Engineer: The target is the CGGC domain-containing protein, and the binder is an 85-residue minibinder.

Target sequence: MKKIAILACKMIREQNLCPADAKCLVALSRKEGEFERYKNDDVSILGIMDCGGCEGNKTRAICSLLLFKTQLVALKENIDVLHIGTCMMKFCPRKDDIIAAVKEKAGIEIIEGTHKYAPPTIFGN
Starting binder: NSQEELEEEIIDVMEEILKFFQEFVAGMESGGTPEAAKKLSEQARDLLDRMDRIVEENGLPEDSEVTVMFKNLQAKIREVLEKLQ

Here is the predicted structure of the unmutated complex.
């Protein structure tokens, strides 16, 4: 059983450009995109966190990760893999700094990407 | 540099809080000793004080994201502290 989490773009979530994180959850359910790696495995998602904001620095993302990990410890859970959301990979100008910082603090495998669906639009694609 | 120092202090205390909870959960699973409970209690009190000092010394507003996060973490640490007694 692989236990995963997703780091998503806060701006995309706040502007409702991906309501309910549906692109990531649908892709996971279908094992599409970067989730194709789990076709022959059981996979469980334990959370979707965000980077903390565009006004932020990598500190907000690290705090989000550490807070999430602390909550998982209280639940006697862990994650094996953190996926960086496609929204961050496509639209975040600070993605490289955030990914590097998160890799340093995560102690787990980081996968760049989730779904491969079209950019966030409501009612147009 | 003062902002950069604050950010380092926040991350450092967050990492120690994570380790504190890891040690607490491990101790509960293995059956802790009075000495281990005492050490965890001292760590808990130190962490509570460090978060207060970070907020006070940097003039963080009561409603700032960091202050709210620290207050929530302090509440969880106090719950553990009660169980260690």
């Amino acid at each position: 059983m692989k236990k995963i989490a997703i780091l998503a773009c806060k701006m995309i979530r706040e502007q409702n450009l991906c309501p309910a994180d549906a692109k990531c959850l649908v892709a996971l359910s279908r094992k599409e995109g970067e989730f194709e790696r789990y076709k022959n495995d059981d996979v469980s998602i334990l959370g979707i966190m965000d980077c903390g904001g565009c006004e932020g620095n990598k500190t907000r993302a690290i705090c989000s990760l550490l807070l999430f990990k602390t909550q998982l410890v209280a639940l006697k859970e862990n994650i094996d893999v953190l996926h960086i959301g496609t929204c961050m990979m496509k639209f975040c100008p600070r993605k490289d700094d955030i990914i590097a910082a998160v890799k340093e603090k995560a102690g787990i495998e980081i996968i760049e990407g989730t779904h491969k669906y079209a950019p966030p639009t409501i009612f147009g694609n | 540099n003062s902002q950069e120092e604050l950010e380092e202090e926040i991350i450092d205390v967050m990492e120690e809080i994570l380790k504190f909870f890891q040690e607490f959960v491990a101790g509960m699973e293995s059956g802790g000793t009075p000495e281990a409970a005492k050490k965890l209690s001292e760590q808990a009190r130190d962490l509570l004080d460090r978060m207060d000092r970070i907020v006070e010394e940097n003039g963080l507003p009561e409603d700032s994201e960091v202050t709210v996060m620290f207050k929530n973490l302090q509440a969880k640490i106090r719950e553990v502290l009660e169980k260690l007694q």

Analyst: The structures and binding effects discussed here are computed by a prediction model, not measured, and may not hold for real binding.

Engineer: The first variant carries three substitutions on binder helix 1: E7T, M14Y and Q22L. In the starting design, E7 hydrogen-bonds to target N57 and T59, M14 lies against target L66 and L67, and Q22 touches target V73. What happens?

Analyst: It ranks far worse than the start, which stays the incumbent. The model finds no dependable placement for the variant, so the new side chains have no contacts to interpret. T7 gives up a negative charge and Y14 puts a bulky ring where a flexible chain sat. Either could plausibly hurt, but the three changes can't be separated.

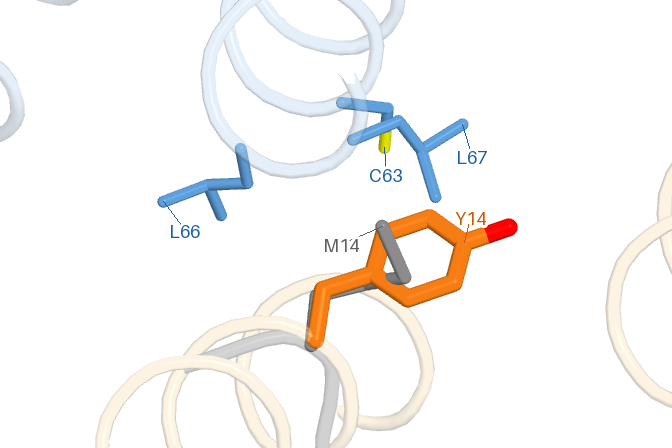
M14Y on the binder, with the old side chain in gray, the new one in orange and target residues C63, L66 and L67 in blue. In every panel, a dashed line is a polar contact in that particular model; a bond that most other predictions lack is treated as absent in the text.

Engineer: Next, E7N and I11W together. I11 sits one helical turn after E7 and packs against target T59 and I62. Does a larger aromatic help there?

Analyst: This pair is predicted to impair binding severely, and the incumbent stands. Again no reliable complex emerges. N7 is still polar but has lost the charge of E7, while W11 is much larger than I11. A likely reason is that the wide ring is hard to fit, though E7N may share the blame.

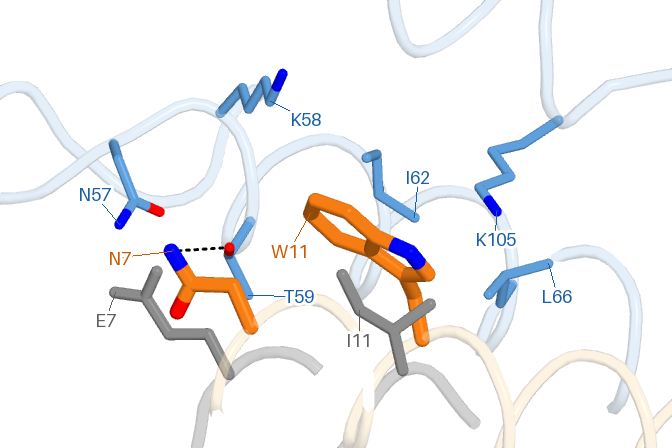
I11W and E7N on the binder, with target residues N57, K58, T59, I62, L66 and K105.

Engineer: Further along the same helix, a variant combines L18Q, Q22F and E29Y. L18 covers target K69 and T70, Q22 meets V73, and E29 only grazes target K76. How does it rank?

Analyst: Far worse, so nothing is carried forward. The model can't place this binder consistently either. L18Q swaps a greasy side chain for a polar one, and the other two substitutions add large aromatics. Losing the hydrophobic contact at L18 is a reasonable suspect, but this variant doesn't isolate it.

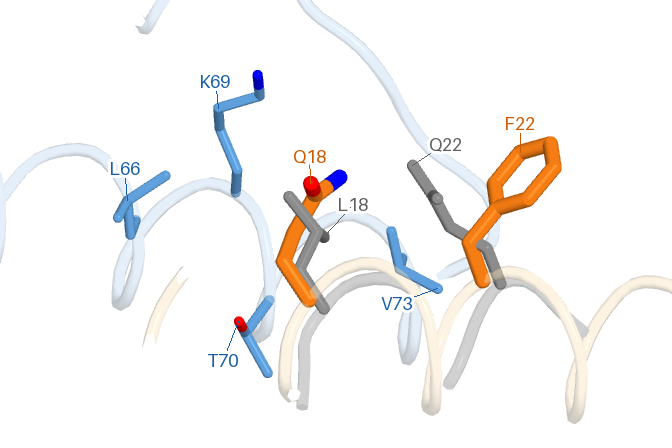
L18Q and Q22F on the binder, with target residues L66, K69, T70 and V73.

Engineer: Now I10V, E15Q and L73F. I10 is at the edge of the interface near target C63. E15 packs on target L66 and K105 and forms a salt bridge with K105. L73, on helix 3, touches target L67.

Analyst: The combination ranks worse, and the incumbent is kept. V10 keeps its marginal contact with C63. F73 holds L67 and adds T70, and M14 picks up C63. Q15 still touches L66 but loses K105 altogether. The missing charge pair probably outweighs the added contacts, since glutamine is neutral.

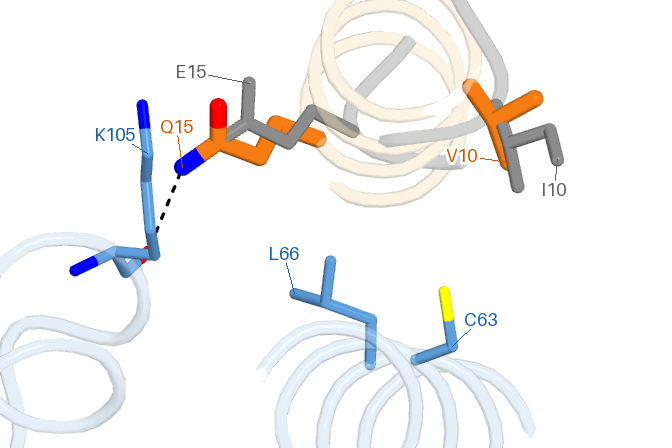
E15Q and I10V on the binder, with target residues C63, L66 and K105.

Engineer: Another triple: I11M, I17M and M69I. At the start, I17 has only a slight contact with target T70, and M69 on helix 3 packs against L67. These are all hydrophobic-for-hydrophobic exchanges. Are they harmless?

Analyst: No, the variant is computed to be strongly unfavorable and is dropped. The substituted positions look fine by themselves: M11 still reaches T59 and I62, M17 gains a fuller contact with T70, and I69 stays on L67. The visible loss is next door, where E15 no longer packs on L66 or K105. Similar greasiness evidently doesn't guarantee the same fit, but which exchange disturbs E15 is unclear.

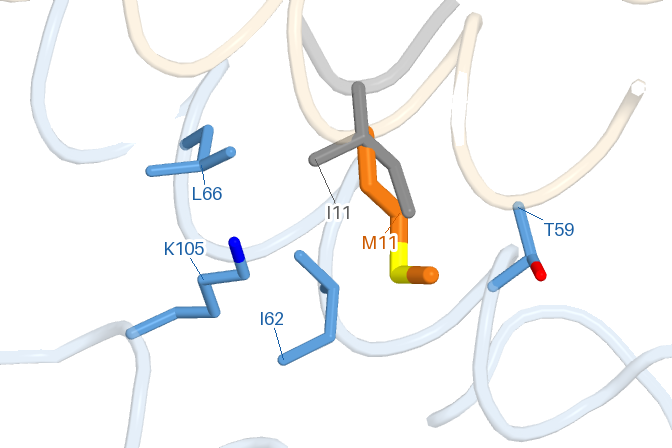
I11M on the binder, with target residues T59, I62, L66 and K105.

Engineer: What if position 7 becomes greasy? This variant has E7L with Q22V.

Analyst: Predicted affinity is lower, and the incumbent remains. L7 still packs on target T59, but the hydrogen bonds to N57 and T59 are gone. V22 keeps its contact with V73, while M14 gains C63 and V25 gains target K76. The likely cost is a polar site left without a polar partner, because leucine's side chain can't hydrogen-bond.

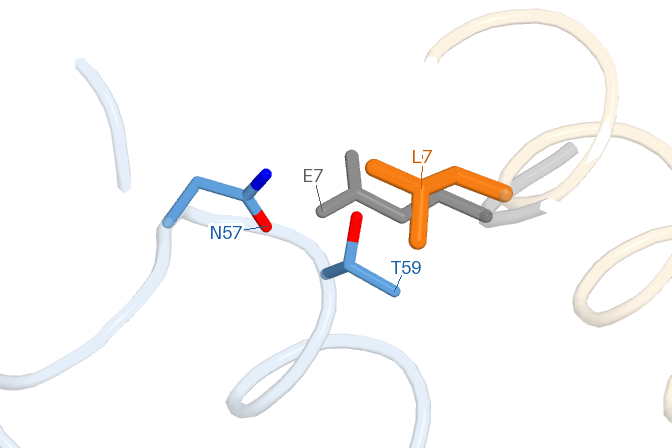
E7L on the binder, with target residues N57 and T59.

Engineer: Moving to helix 3: E65D and K76S, both on the binder. E65 forms a salt bridge with target R60, whereas the binder's own K76 has no steady contact with the target.

Analyst: This one ranks better and becomes the incumbent. D65 keeps the salt bridge with R60 on a shorter side chain, and S76 still touches nothing on the target. Elsewhere, V25 now packs on the target's K76. One possible reason is that removing a positive charge from the binder suits a target surface rich in lysine, but the contacts don't settle which substitution helps.

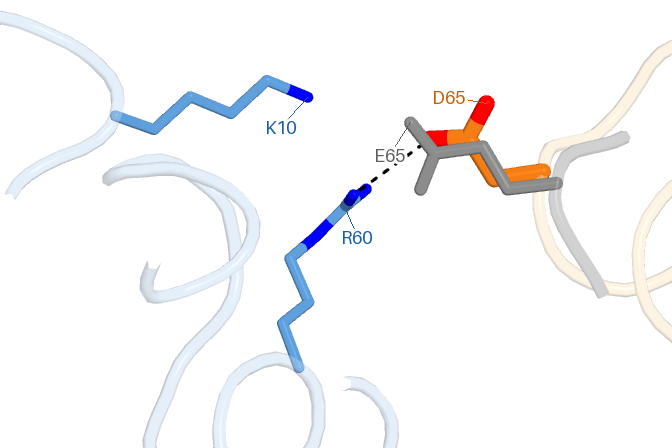
E65D on the binder, with target residues K10 and R60.

Engineer: So D65 and S76 are carried forward. On top of them come E7D, I11V and K19A, the last at a helix 1 position with no steady target contact.

Analyst: Predicted affinity is higher again, and all three substitutions join the incumbent. D7 holds its hydrogen bond and packing with T59 but gives up the bond to N57. V11 keeps I62 and loses T59, and A19 remains out of contact. The contacts shrink rather than grow, so they don't explain the gain. What they show is that a shorter acid at 7 and a smaller hydrophobic at 11 are tolerated in this combination.

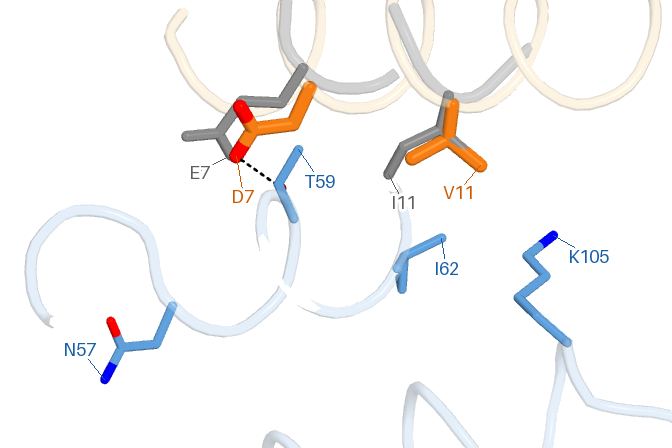
I11V and E7D on the binder, with target residues N57, T59, I62 and K105.

Engineer: With D7 in place, is the charge itself needed? The next variant has D7S and E15Y.

Analyst: It is predicted to be very harmful, and the incumbent is unchanged. S7 keeps both the hydrogen bond and the packing with T59. Y15 packs on L66 and K105, and its side chain hydrogen-bonds to the K105 backbone, but the salt bridge is lost. Since most contacts survive, the likelier problem is that two negative charges vanish near a lysine-bearing surface.

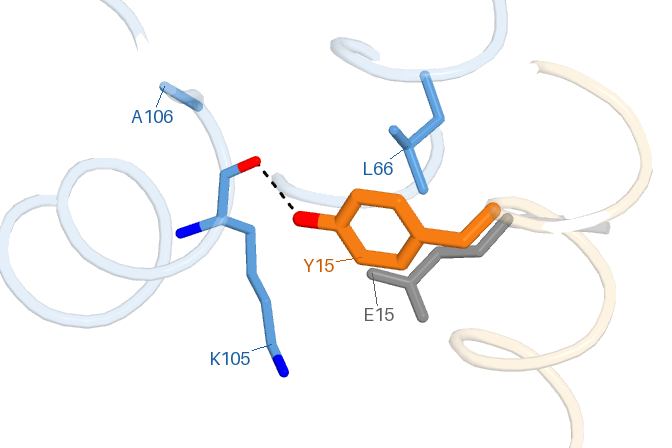
E15Y on the binder, with target residues L66, K105 and A106.

Engineer: Then E29D and E82I. In the incumbent, E29 packs on target K76 and forms a salt bridge with it, while E82 on helix 3 sits away from the target.

Analyst: The ranking is about the same, so the incumbent is kept. D29 retains the salt bridge but not the packing, plausibly because its side chain is shorter. I82 makes no steady contact, just like E82.

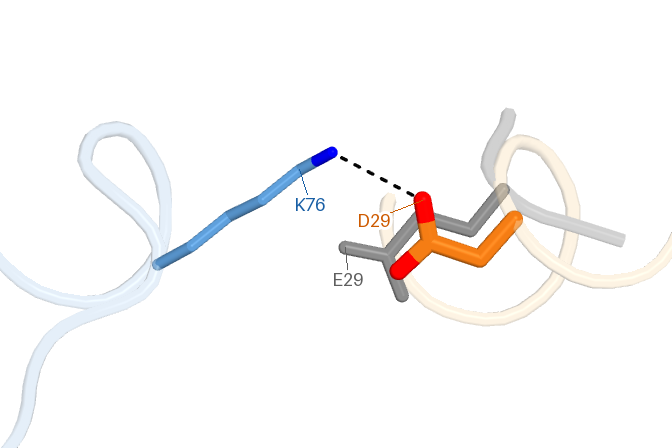
E29D on the binder, with target residue K76.

Engineer: How about E9Q with Q22E? E9 has no steady target contact, and Q22 still packs on V73.

Analyst: Together they are predicted to be essentially neutral, and neither is adopted. E22 packs on V73 as Q22 did, and Q9 stays out of contact. E29 loses its salt bridge with target K76, yet the ranking barely moves. At position 22, glutamine and glutamate are close in size, which may be why the swap is tolerated.

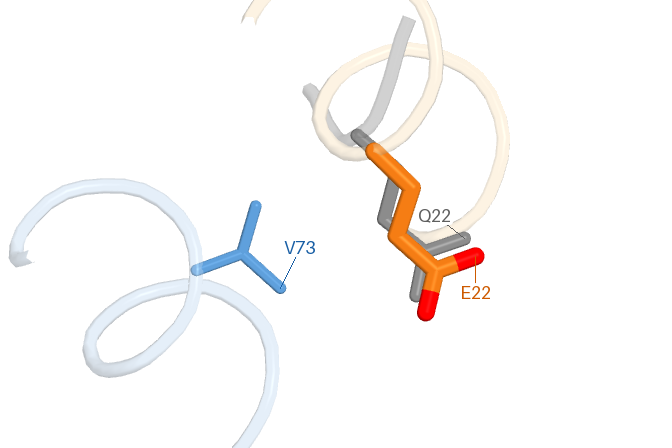
Q22E on the binder, with target residue V73.

Engineer: L18Q returns in a different setting, paired with I10H. I10 lightly touches target T59 and C63 in the incumbent.

Analyst: The variant ranks far worse and is rejected. H10 actually packs more fully on T59 and C63. Q18, however, keeps only K69 and loses T70, and M69 loses C63. Trading a hydrophobic side chain for a polar one at 18 is a probable cause, although I10H could contribute.

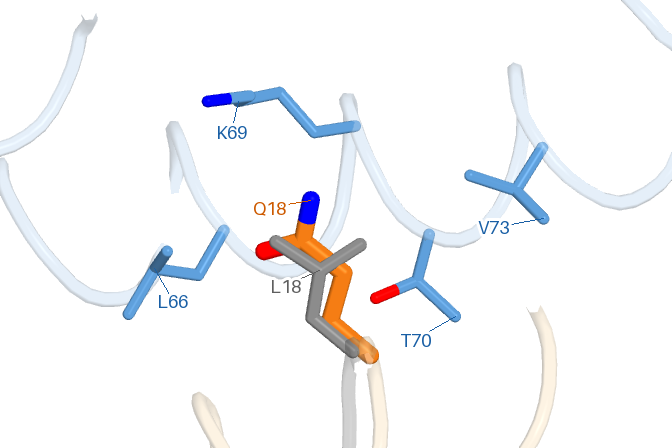
L18Q on the binder, with target residues L66, K69, T70 and V73.

Engineer: E29D also comes back, this time with A19R.

Analyst: Once more there is no real change, and the incumbent stays. D29 keeps its salt bridge with target K76 while losing the packing, and R19 finds no steady partner on the target. A side chain that stays clear of the target would be expected to matter little.

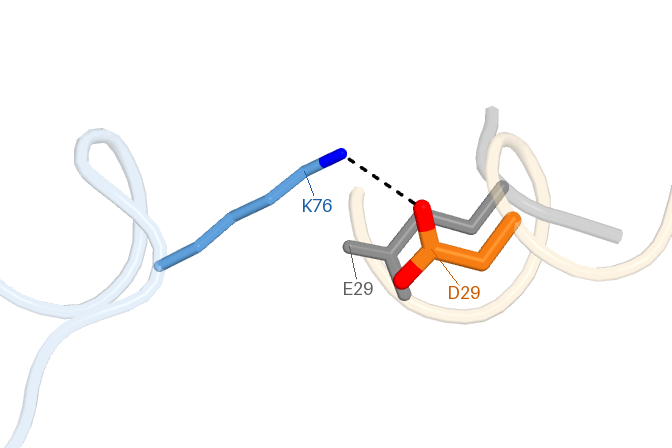
E29D on the binder, with target residue K76.

Engineer: And Q22E alongside E4A and G32L? E4 is near the start of helix 1 and G32 is in a loop, both without steady target contact.

Analyst: The set is computed to be neither favorable nor unfavorable, so the incumbent holds. E22 again packs on V73, and A4 and L32 stay off the target. The unchanged contact at 22 fits the flat result.

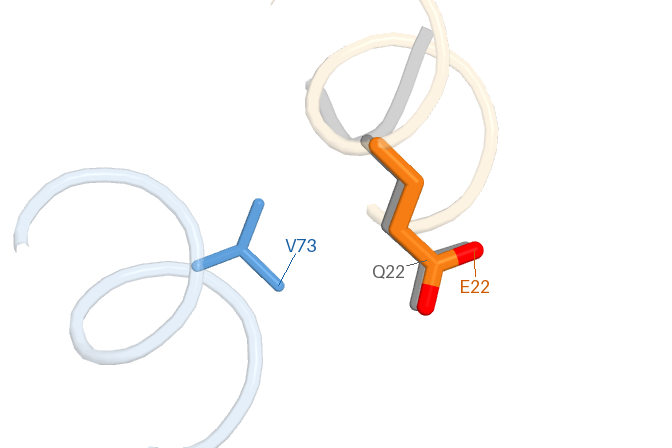
Q22E on the binder, with target residue V73.

Engineer: Now an aromatic at position 7: D7F, with I10V and E29Y.

Analyst: This is predicted to impair binding badly, and nothing is kept. The model no longer gives a trustworthy complex, so no new contacts can be read. D7F and E29Y each replace an acid with a bulky, uncharged ring. Losing both acids is a plausible cause, but the contributions can't be divided.

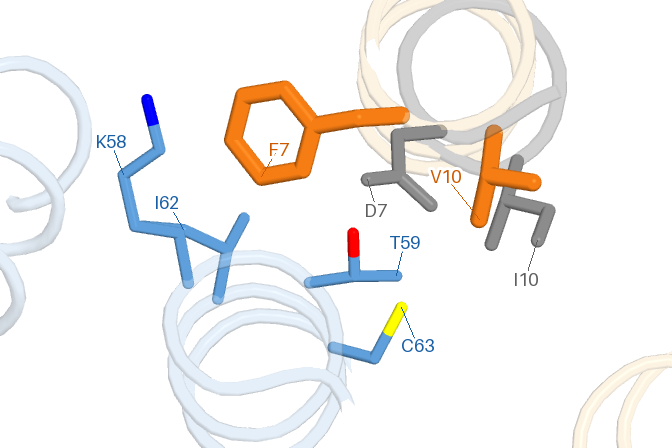
D7F and I10V on the binder, with target residues K58, T59, I62 and C63.

Engineer: Aromatics at two other places, then: L18W and D65F. D65 packs on target R60 and pairs with its charge.

Analyst: The variant ranks about level with the incumbent, which is retained. W18 keeps K69 but loses T70. F65 gives up the salt bridge, yet packs on G52, R60 and C63. The broader contact of the ring may offset the lost charge pair.

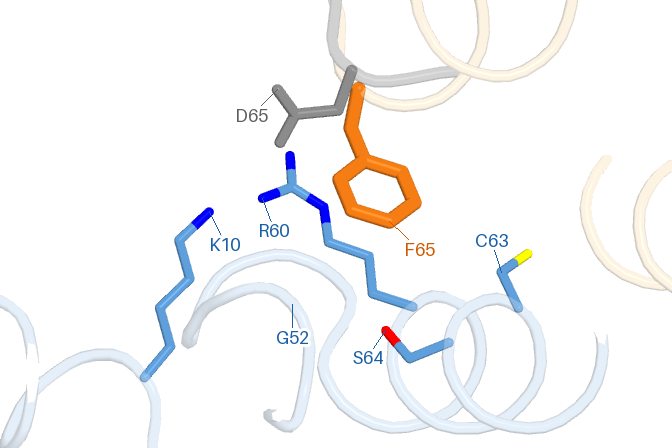
D65F on the binder, with target residues K10, G52, R60, C63 and S64.

Engineer: Last, V11T and E15R. V11 packs on target I62, and E15 still has its salt bridge with K105.

Analyst: It is computed to be strongly unfavorable, leaving the incumbent in place. T11 still touches I62, and R15 still packs on L66 and K105, but now sets a positive charge close to K105. Binder residues E8 and D12 form new salt bridges with that lysine, without rescuing the ranking. Repulsion between like charges is the likeliest reason, though V11T may add to it.

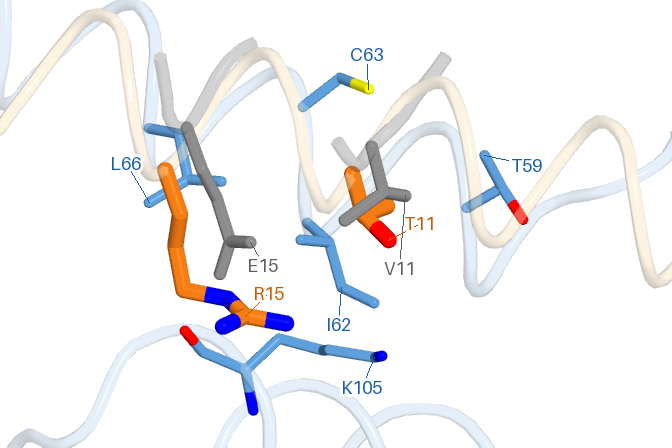
V11T and E15R on the binder, with target residues T59, I62, C63, L66 and K105.

Engineer: Which design finishes on top?

Analyst: The incumbent carrying E7D, I11V, K19A, E65D and K76S, which ranks better than the start.

Final binder: NSQEELDEEIVDVMEEILAFFQEFVAGMESGGTPEAAKKLSEQARDLLDRMDRIVEENGLPEDSDVTVMFKNLQASIREVLEKLQ

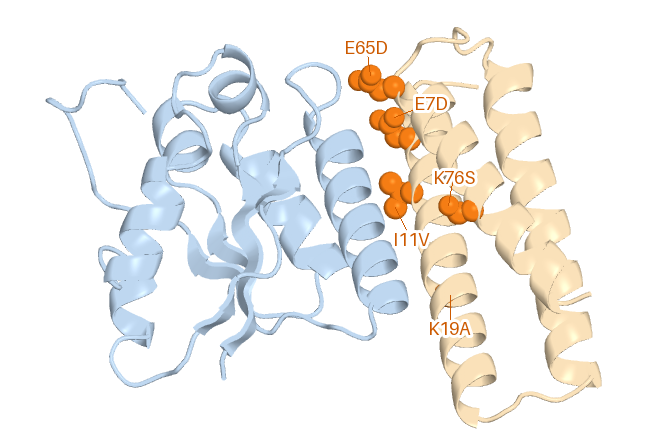
The whole final complex, with the target in pale blue, the binder in pale orange and the side chains that differ from the start as orange spheres.

Engineer: What does this target want from a binder?

Analyst: The predictions favor a greasy stripe along helix 1, flanked by acids. M14, L18, F21 and V25 cover the target from L66 to K76, with M69 and L73 on helix 3 adding contacts around L67. At 18, keep a hydrophobic: both variants with glutamine fall far behind, while one with tryptophan holds level. At 11, a compact valine is favored; variants with tryptophan, methionine or threonine all do badly, always alongside other changes.

Engineer: And the charged positions?

Analyst: Keep glutamate at 15, facing target K105. Glutamine, tyrosine and arginine there all appear in variants that rank lower. Keep an acid at 7, near T59, where aspartate sits in the best design and every uncharged replacement tried belongs to a losing combination. At 29, either acid serves target K76, while both variants with tyrosine fail. Position 65 is more forgiving: aspartate pairs with R60, but phenylalanine is tolerated in the one variant that has it. Position 22 accepts glutamine or glutamate against V73.

Engineer: What should be avoided?

Analyst: Positive charge near K105, polar side chains at 18, and bulky rings at 7 or 11. Contact counts alone are also a poor guide, since some variants keep or gain contacts and still rank worse. Most of these substitutions were tried in company, so each lesson is a predicted tendency, not a proven effect of one residue.